# Substitutions in a nanobody directed at cyanobacterial biotin carboxylase

The target was biotin carboxylase from Cyanobacteriota, possibly a single domain of it.

Target sequence: MNFRAFYGVVMTVAIAIATWFWMPPAWAMTQITLSDLSYKDCPAEFSEGLVTSDGSGNPANCFIITGTAKNPTNKMVYDADVYGRIYDANDNNVLPNRTRVGKIDEVPPGESNFEVRISVPVNNPLPLSLKQFKASGFASAVRIEHF

Starting nanobody, numbered sequentially like the target: QVQLQESGGGLVMTGGSLRLSCAVSGRTAGIDTIAWFRQAPGKEREFVSGMRWFTGRTYSADSVKDRFTISRDKTKNTVYLQMNSLKPEDTAVYYCAATTDDPSYIPRSESDYNYWGQGTQVTVSS

Modelled complex:
Amino acid sequence: MNFRAFYGVVMTVAIAIATWFWMPPAWAMTQITLSDLSYKDCPAEFSEGLVTSDGSGNPANCFIITGTAKNPTNKMVYDADVYGRIYDANDNNVLPNRTRVGKIDEVPPGESNFEVRISVPVNNPLPLSLKQFKASGFASAVRIEHF
Amino acid sequence: QVQLQESGGGLVMTGGSLRLSCAVSGRTAGIDTIAWFRQAPGKEREFVSGMRWFTGRTYSADSVKDRFTISRDKTKNTVYLQMNSLKPEDTAVYYCAATTDDPSYIPRSESDYNYWGQGTQVTVSS
Repeated sequence: MNFRAFYGVVMTVAIAIATWFWMPPAWAMTQITLSDLSYKDCPAEFSEGLVTSDGSGNPANCFIITGTAKNPTNKMVYDADVYGRIYDANDNNVLPNRTRVGKIDEVPPGESNFEVRISVPVNNPLPLSLKQFKASGFASAVRIEHF
Repeated sequence: QVQLQESGGGLVMTGGSLRLSCAVSGRTAGIDTIAWFRQAPGKEREFVSGMRWFTGRTYSADSVKDRFTISRDKTKNTVYLQMNSLKPEDTAVYYCAATTDDPSYIPRSESDYNYWGQGTQVTVSS
């Protein structure tokens, strides 16, 4: 590496670091704690004829995951993504290729009850184990609509 | 398979009201969101108002949110669009649409929707 190239690389890195520190903070996702997890059957209107969402068309069972959400901010969080691990009675992960299990439309400030609808392939035997559940979302409409 | 059929379009004077209906049938258990779109002549189809099927949460485009209301009659499996204070700019073909995908974001683009009705014409005259 010649001296000019090294000096240019060092200067470029220093400028990038400095501009990063002077940029206004990006809107950060709000972390939402989920606790008291349980699940129940969906009402019949959401269960009849249900198939998996992965495009396979395989039959699925509908469940509602319930619990307590804690939004630590004073602002409503919209469209919160729910993450977690779901295991069937044979300890197989029901969602082996992803950790996103669903969404919560609105999470008010403080503690609130939440419900998340999920679809589970019928070949995953009950009961289910729900582990490491958490959620996150934005308090404002910060989603970028660039596609 | 979800089937959607719109009705209730027609001619109305500026300032008037109209209620559109969307009959929903087929495998409705997997619906995530139902929405109304509209297409004016020479324009792209645009989002008007939508409803999360499971929770009933509604959302509307800013241009109509004070005048249009989406609602659902569970006993008839029908979705409505109540349109008040109509303007000539609201003249369009109105479409009912549904998606069975599960996005966390509010589905506002026509490409977010898998199922479409045939449309109903709304004409607002001065």

All structures and binding effects described here were computed, and none was measured.

## Trial 1: G to F at position 30

In CDR1, G30, which only grazed the target's L50 and R117, became phenylalanine. Predicted affinity fell sharply, and the starting design remained the incumbent. The variant had no reliable pose, perhaps because this loop, as it stood, could not accommodate a ring.

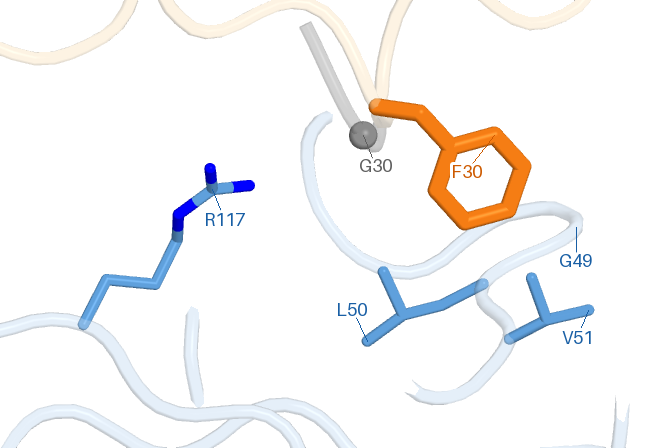
G to F at position 30 near target L50 and R117, with the old side chain gray, the new one orange and target residues blue. Throughout, dashed lines are the polar contacts of just the one model drawn; only those that persist from model to model count as bonds in the text.

## Trial 2: R to L at position 52

Leucine replaced R52 of CDR2, which formed a salt bridge with target D105 and lay against the like-charged K103. The variant came out far behind in the prediction and was dropped. No convincing complex emerged, suggesting that the salt bridge was worth more than relief from the repulsion.

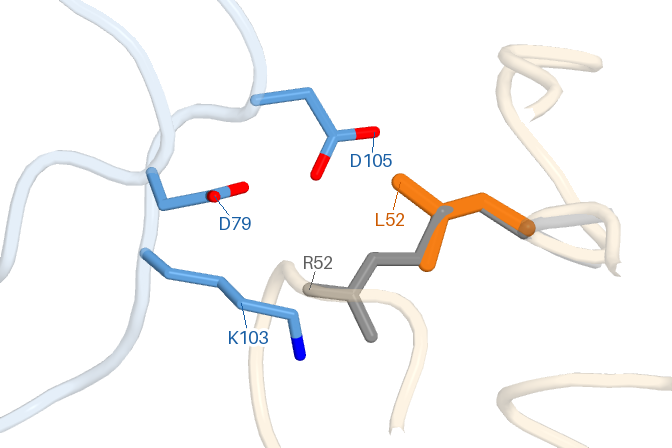
R to L at position 52, overlaid on the earlier pose, near target D79, K103 and D105.

## Trial 3: F to S at position 54

F54 of CDR2, resting on the target's F46, I64 and R117, was changed to serine. Predicted affinity fell steeply, so the incumbent stayed. The binder's placement became uncertain, probably because a small polar side chain cannot cover this largely hydrophobic patch.

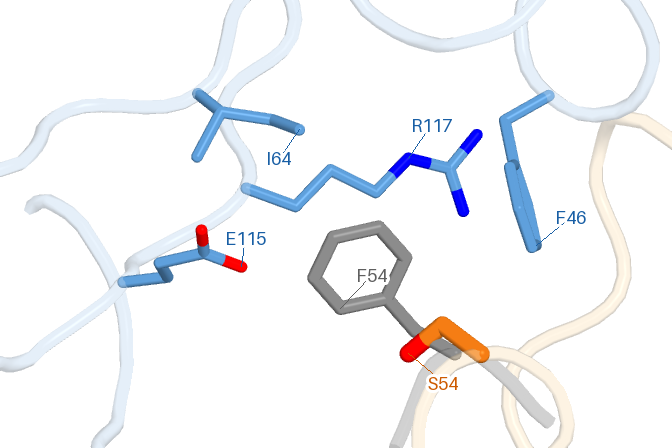
F to S at position 54, overlaid on the earlier pose, near target F46, I64 and R117.

## Trial 4: A to P at position 29

Proline was placed in CDR1 instead of A29, which touched target F46 and hydrogen-bonded through its backbone to R117. Predicted affinity rose, making this the new incumbent. P29 lay against target S53, the binder's T28 gained a backbone-to-backbone hydrogen bond with target V51, and its F54 reached target E115 and V116. Proline restricts the backbone and may have favored a better-fitting loop shape.

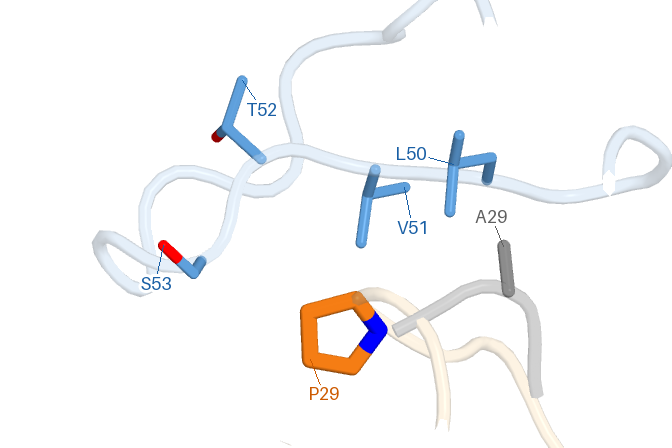
A to P at position 29 beside target V51, T52 and S53, with the old binder overlaid on the new pose.

## Trial 5: R to T at position 52, F to M at 54, R to L at 57, S to I at 104

In CDR2, R52 and R57 formed salt bridges with target D105 and D79 respectively, while F54 covered the patch around F46. S104 of CDR3 hydrogen-bonded to target D81 and R100. With all four replaced, the design came out far behind in the prediction and was discarded. It lacked a dependable pose; the loss of polar partners may have contributed, but no substitution could be singled out.

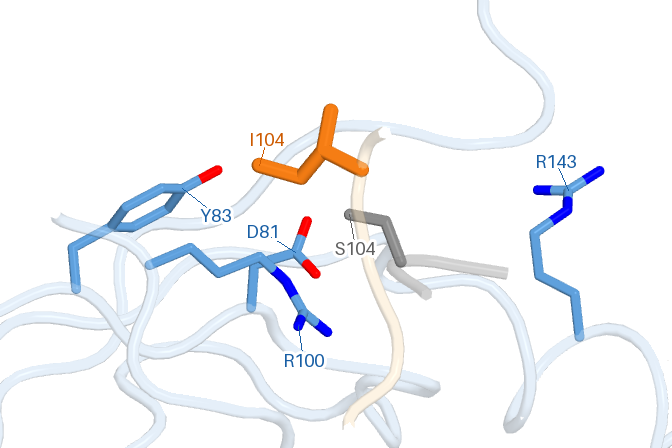
S to I at position 104 near target D81, R100 and R143.

## Trial 6: G to L at position 30

G30, still only brushing target L50 and R117, became leucine. Predicted affinity was essentially unchanged, and the incumbent was kept. L30 met the target's L50, R117, I118 and S119, and the binder's I31 gained a backbone hydrogen bond to R117, while its F54 lost target V116. The added contacts brought no evident benefit.

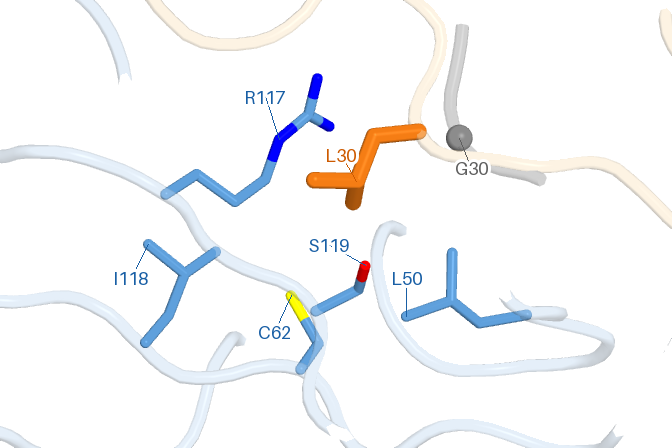
G to L at position 30 near target L50, R117, I118 and S119.

## Trial 7: G to F at position 30

Phenylalanine was again substituted for G30, with its faint contacts to target L50 and R117, now alongside P29. This variant came out ahead in the prediction and became the incumbent. The ring nestled against target F46, L50 and R117; the binder's P29 gained target T52, and framework K74 formed a salt bridge with target E45. Only the proline distinguished this design from that of trial 1, so it plausibly positioned the loop to let the ring fit.

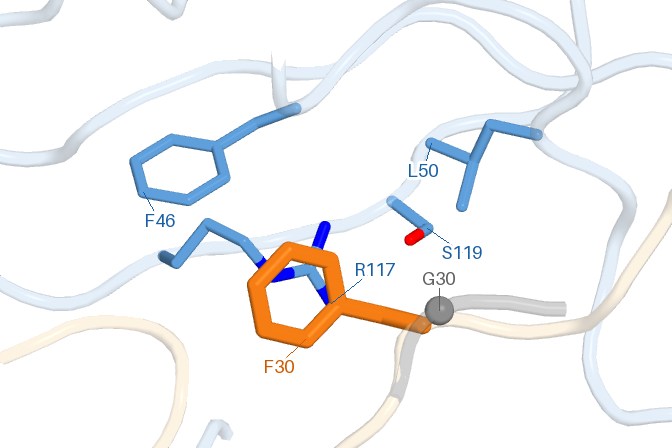
G to F at position 30 near target F46, L50 and R117.

## Trial 8: R to S at position 27, P to R at 29, T to S at 55, Y to W at 105

In CDR1, R27 touched target G49 and V51, and P29 lay along V51 to S53. The binder's T55 hydrogen-bonded to target D105, and its Y105 skimmed target R143. Substituting them together made predicted affinity fall heavily, and the incumbent stood. No trustworthy pose was found. Losing the proline while keeping F30 recalled trial 1, although the other substitutions may also have mattered.

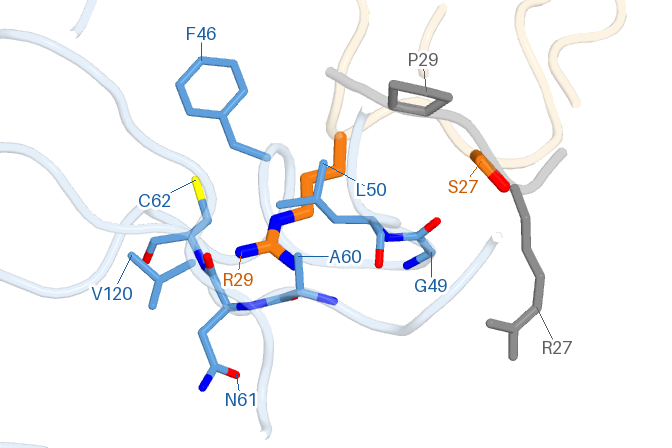
P to R at position 29 and R to S at position 27, overlaid on the earlier pose, near target F46, G49 and L50.

## Trial 9: P to Y at position 103, Y to R at 105, I to L at 106, R to I at 108

These substitutions all lay in CDR3. P103 made a backbone hydrogen bond to target K103, Y105 and I106 grazed target R143 and D79 respectively, and R108 had no stable partner. Predicted affinity rose, and all four were carried forward.

Y103 kept the backbone bond, R105 and L106 made only light contact, and I108 joined framework F47 against target F147. The binder's R57 gained a salt bridge with target E145 but approached the like-charged R143, while its R52 lost a salt bridge to D79 and its T55 lost packing against D105. Hydrophobic cover for F147 was a plausible source of the gain, though no substitution was tested alone.

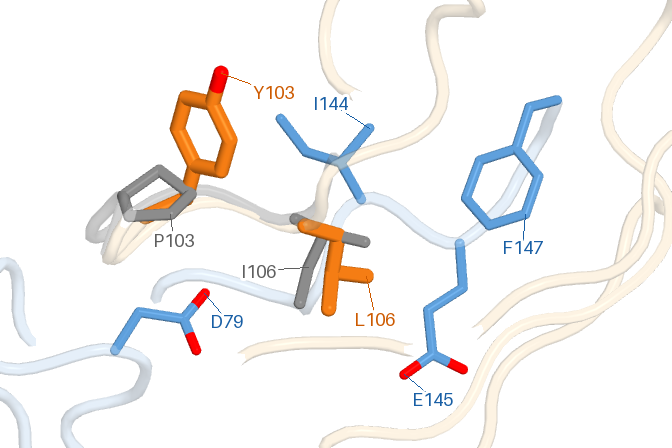
P to Y at position 103 and I to L at position 106, with target D79, E145 and F147.

## Trial 10: P to F at position 29, F to I at 30, F to I at 54, S to G at 104

The binder's P29 lay along target V51 to S53, its F30 and F54 shared target F46 and R117, and its S104 bonded to target D81 and R100. The variant replacing them finished far behind in the prediction and was set aside. Its pose was unresolved, possibly because the proline, both rings and a hydroxyl were removed at once.

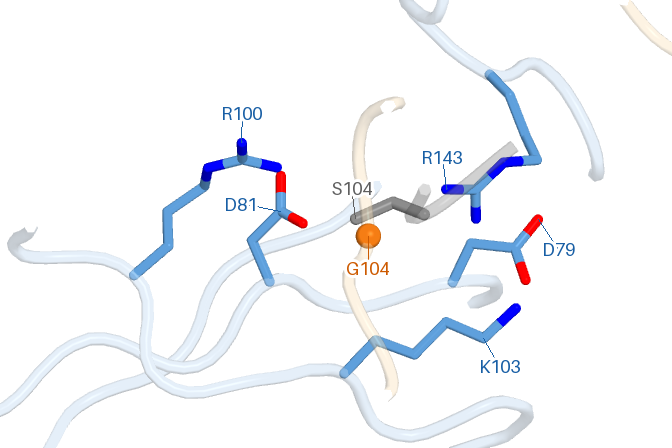
S to G at position 104 near target D81 and R100.

## Trial 11: P to L at position 29, Y to T at 59, S to R at 104, I to D at 108

Besides P29 and S104, with the contacts just described, this trial altered the binder's Y59 and I108, both against target F147. Predicted affinity fell a long way, leaving the incumbent in place. No credible complex formed. Aspartate beside a hydrophobic ring and arginine near target R100 were both possible causes.

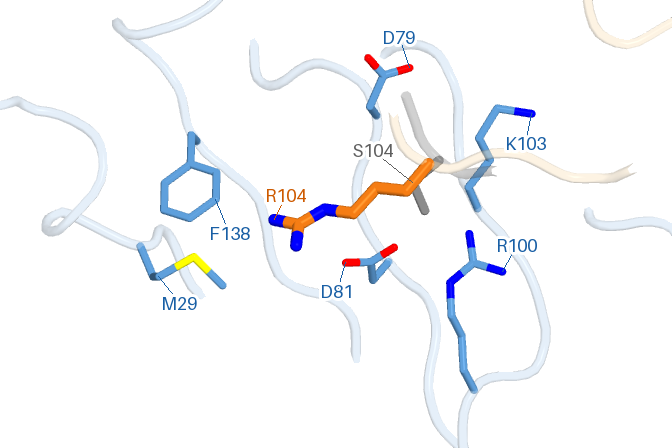
S to R at position 104 near target D81, R100 and K103.

## Trial 12: F to H at position 30

Histidine took the place of F30, which contacted target F46, L50 and R117. The design came out behind in the prediction, and phenylalanine was retained. H30 touched and hydrogen-bonded to R117 but lost F46 and L50, suggesting that a polar bond could not repay the lost hydrophobic contact.

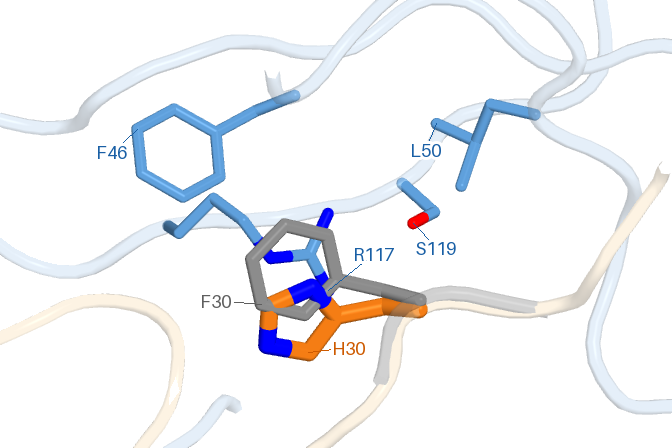
F to H at position 30 near target F46, L50 and R117.

## Trial 13: R to Y at position 27, D to L at 32, R to H at 52, S to H at 104

The binder's R27 touched target V51, its D32 formed a salt bridge with target K103, its R52 lay against that lysine, and its S104 bonded to target D81 and R100. Predicted affinity fell markedly on their replacement, and the incumbent held. The pose was indeterminate; disruption of the polar network around K103 was one possible reason.

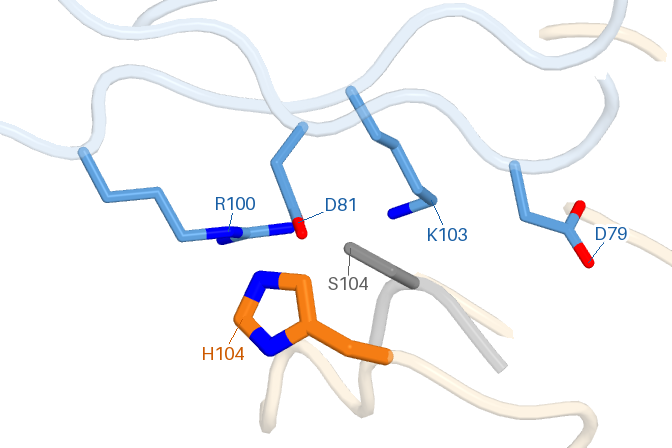
S to H at position 104, overlaid on the earlier pose, near target D81, R100 and K103.

## Trial 14: T to S at position 28, F to W at 30, F to N at 54, I to S at 108

The backbone of the binder's T28 bonded to target G49 and V51, its F30 and F54 flanked target F46, and its I108 touched target F147. The substituted design came out far behind in the prediction and was not kept.

The pose shifted. W30 reached target C42 and C62, S108 still touched F147, and N54 left the hydrophobic patch to hydrogen-bond with target D105. S28 had no lasting contact, and the binder's R27 and P29 lost target V51. Loosening of both CDR1 and CDR2 probably outweighed the new contacts.

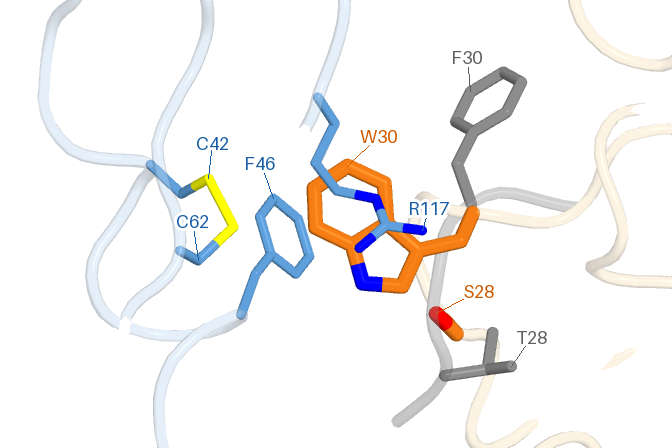
F to W at position 30 and T to S at position 28, with target C42, F46, C62 and R117 and the old binder overlaid on the new pose.

## Trial 15: Y to A at position 59

Y59 of CDR2, lying against target F147, was shortened to alanine. The prediction put the variant about level with the incumbent, which was retained. A59 still touched F147, framework A61 lost that contact, and the binder's R105 settled against target D79. The tyrosine ring appeared dispensable.

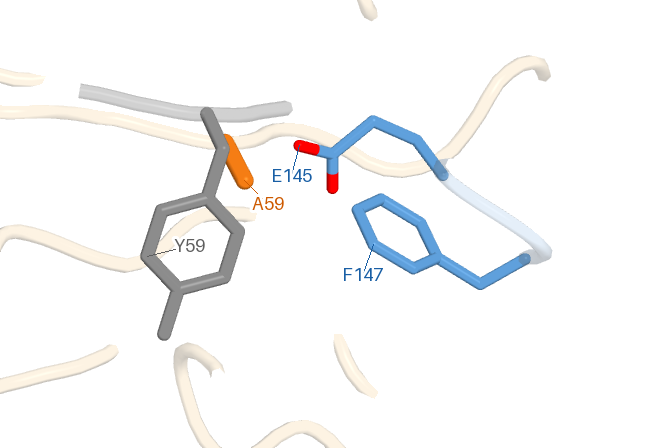
Y to A at position 59 near target E145 and F147.

## Trial 16: F to Y at position 30, F to W at 54, Y to W at 59, R to T at 105

The binder's F30 and F54 shared target F46 and R117, its Y59 touched target F147, and its R105 brushed target D79. After substitution, predicted affinity fell substantially, and the incumbent stayed. Y30 kept only R117, W54 added target P43 but lost E115, and W59 and T105 kept the old contacts. The binder's R57 also lost its salt bridge to target E145. The withdrawal of Y30 from F46 and L50 resembled that of histidine, suggesting a poor site for polar rings, though its share of the loss was not isolated.

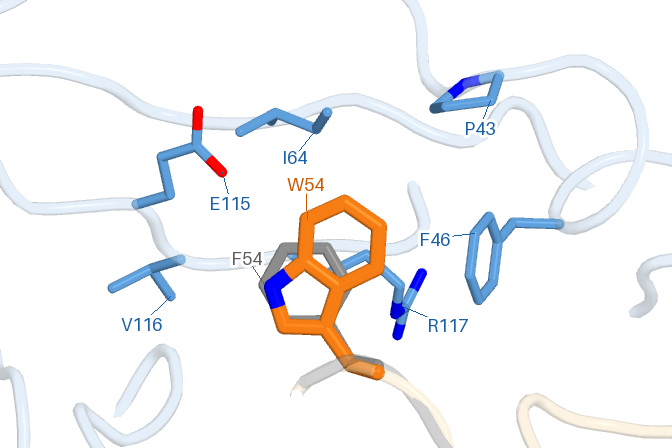
F to W at position 54 near target P43, F46, I64 and R117.

## The final design and the target's preferences

The best design was that of trial 9, which carried P29, F30, Y103, R105, L106 and I108. It came out far ahead of the start in the prediction, with a confidently modelled interface.

Final sequence: QVQLQESGGGLVMTGGSLRLSCAVSGRTPFIDTIAWFRQAPGKEREFVSGMRWFTGRTYSADSVKDRFTISRDKTKNTVYLQMNSLKPEDTAVYYCAATTDDYSRLPISESDYNYWGQGTQVTVSS

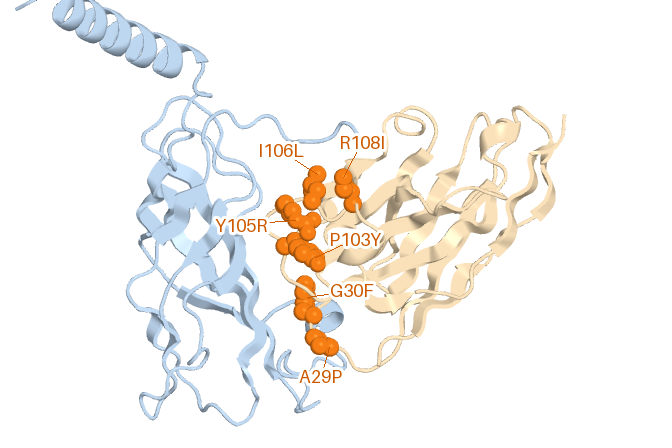
The final complex, with the target pale blue, the binder pale orange and side chains differing from the start as orange spheres.

The predictions favored phenylalanines at binder positions 30 and 54, covering the target's F46, L50, I64 and R117. F30 helped only with proline at 29, in a loop whose T28 backbone bonded to target G49 and V51. Around target F147, the favored design offered hydrophobic contact from F47 and I108, while position 59 tolerated alanine.

The polar surface was matched by binder D32 and D102 against target K103, D102 and S104 against R100, S104 against D81, and R57 against D79, D105 and E145. Support for these pairings came from contacts and combined substitutions only. The predictions argued against polar rings at 30, small polar residues at 54, leucine in place of R52, and keeping F30 without its neighboring proline.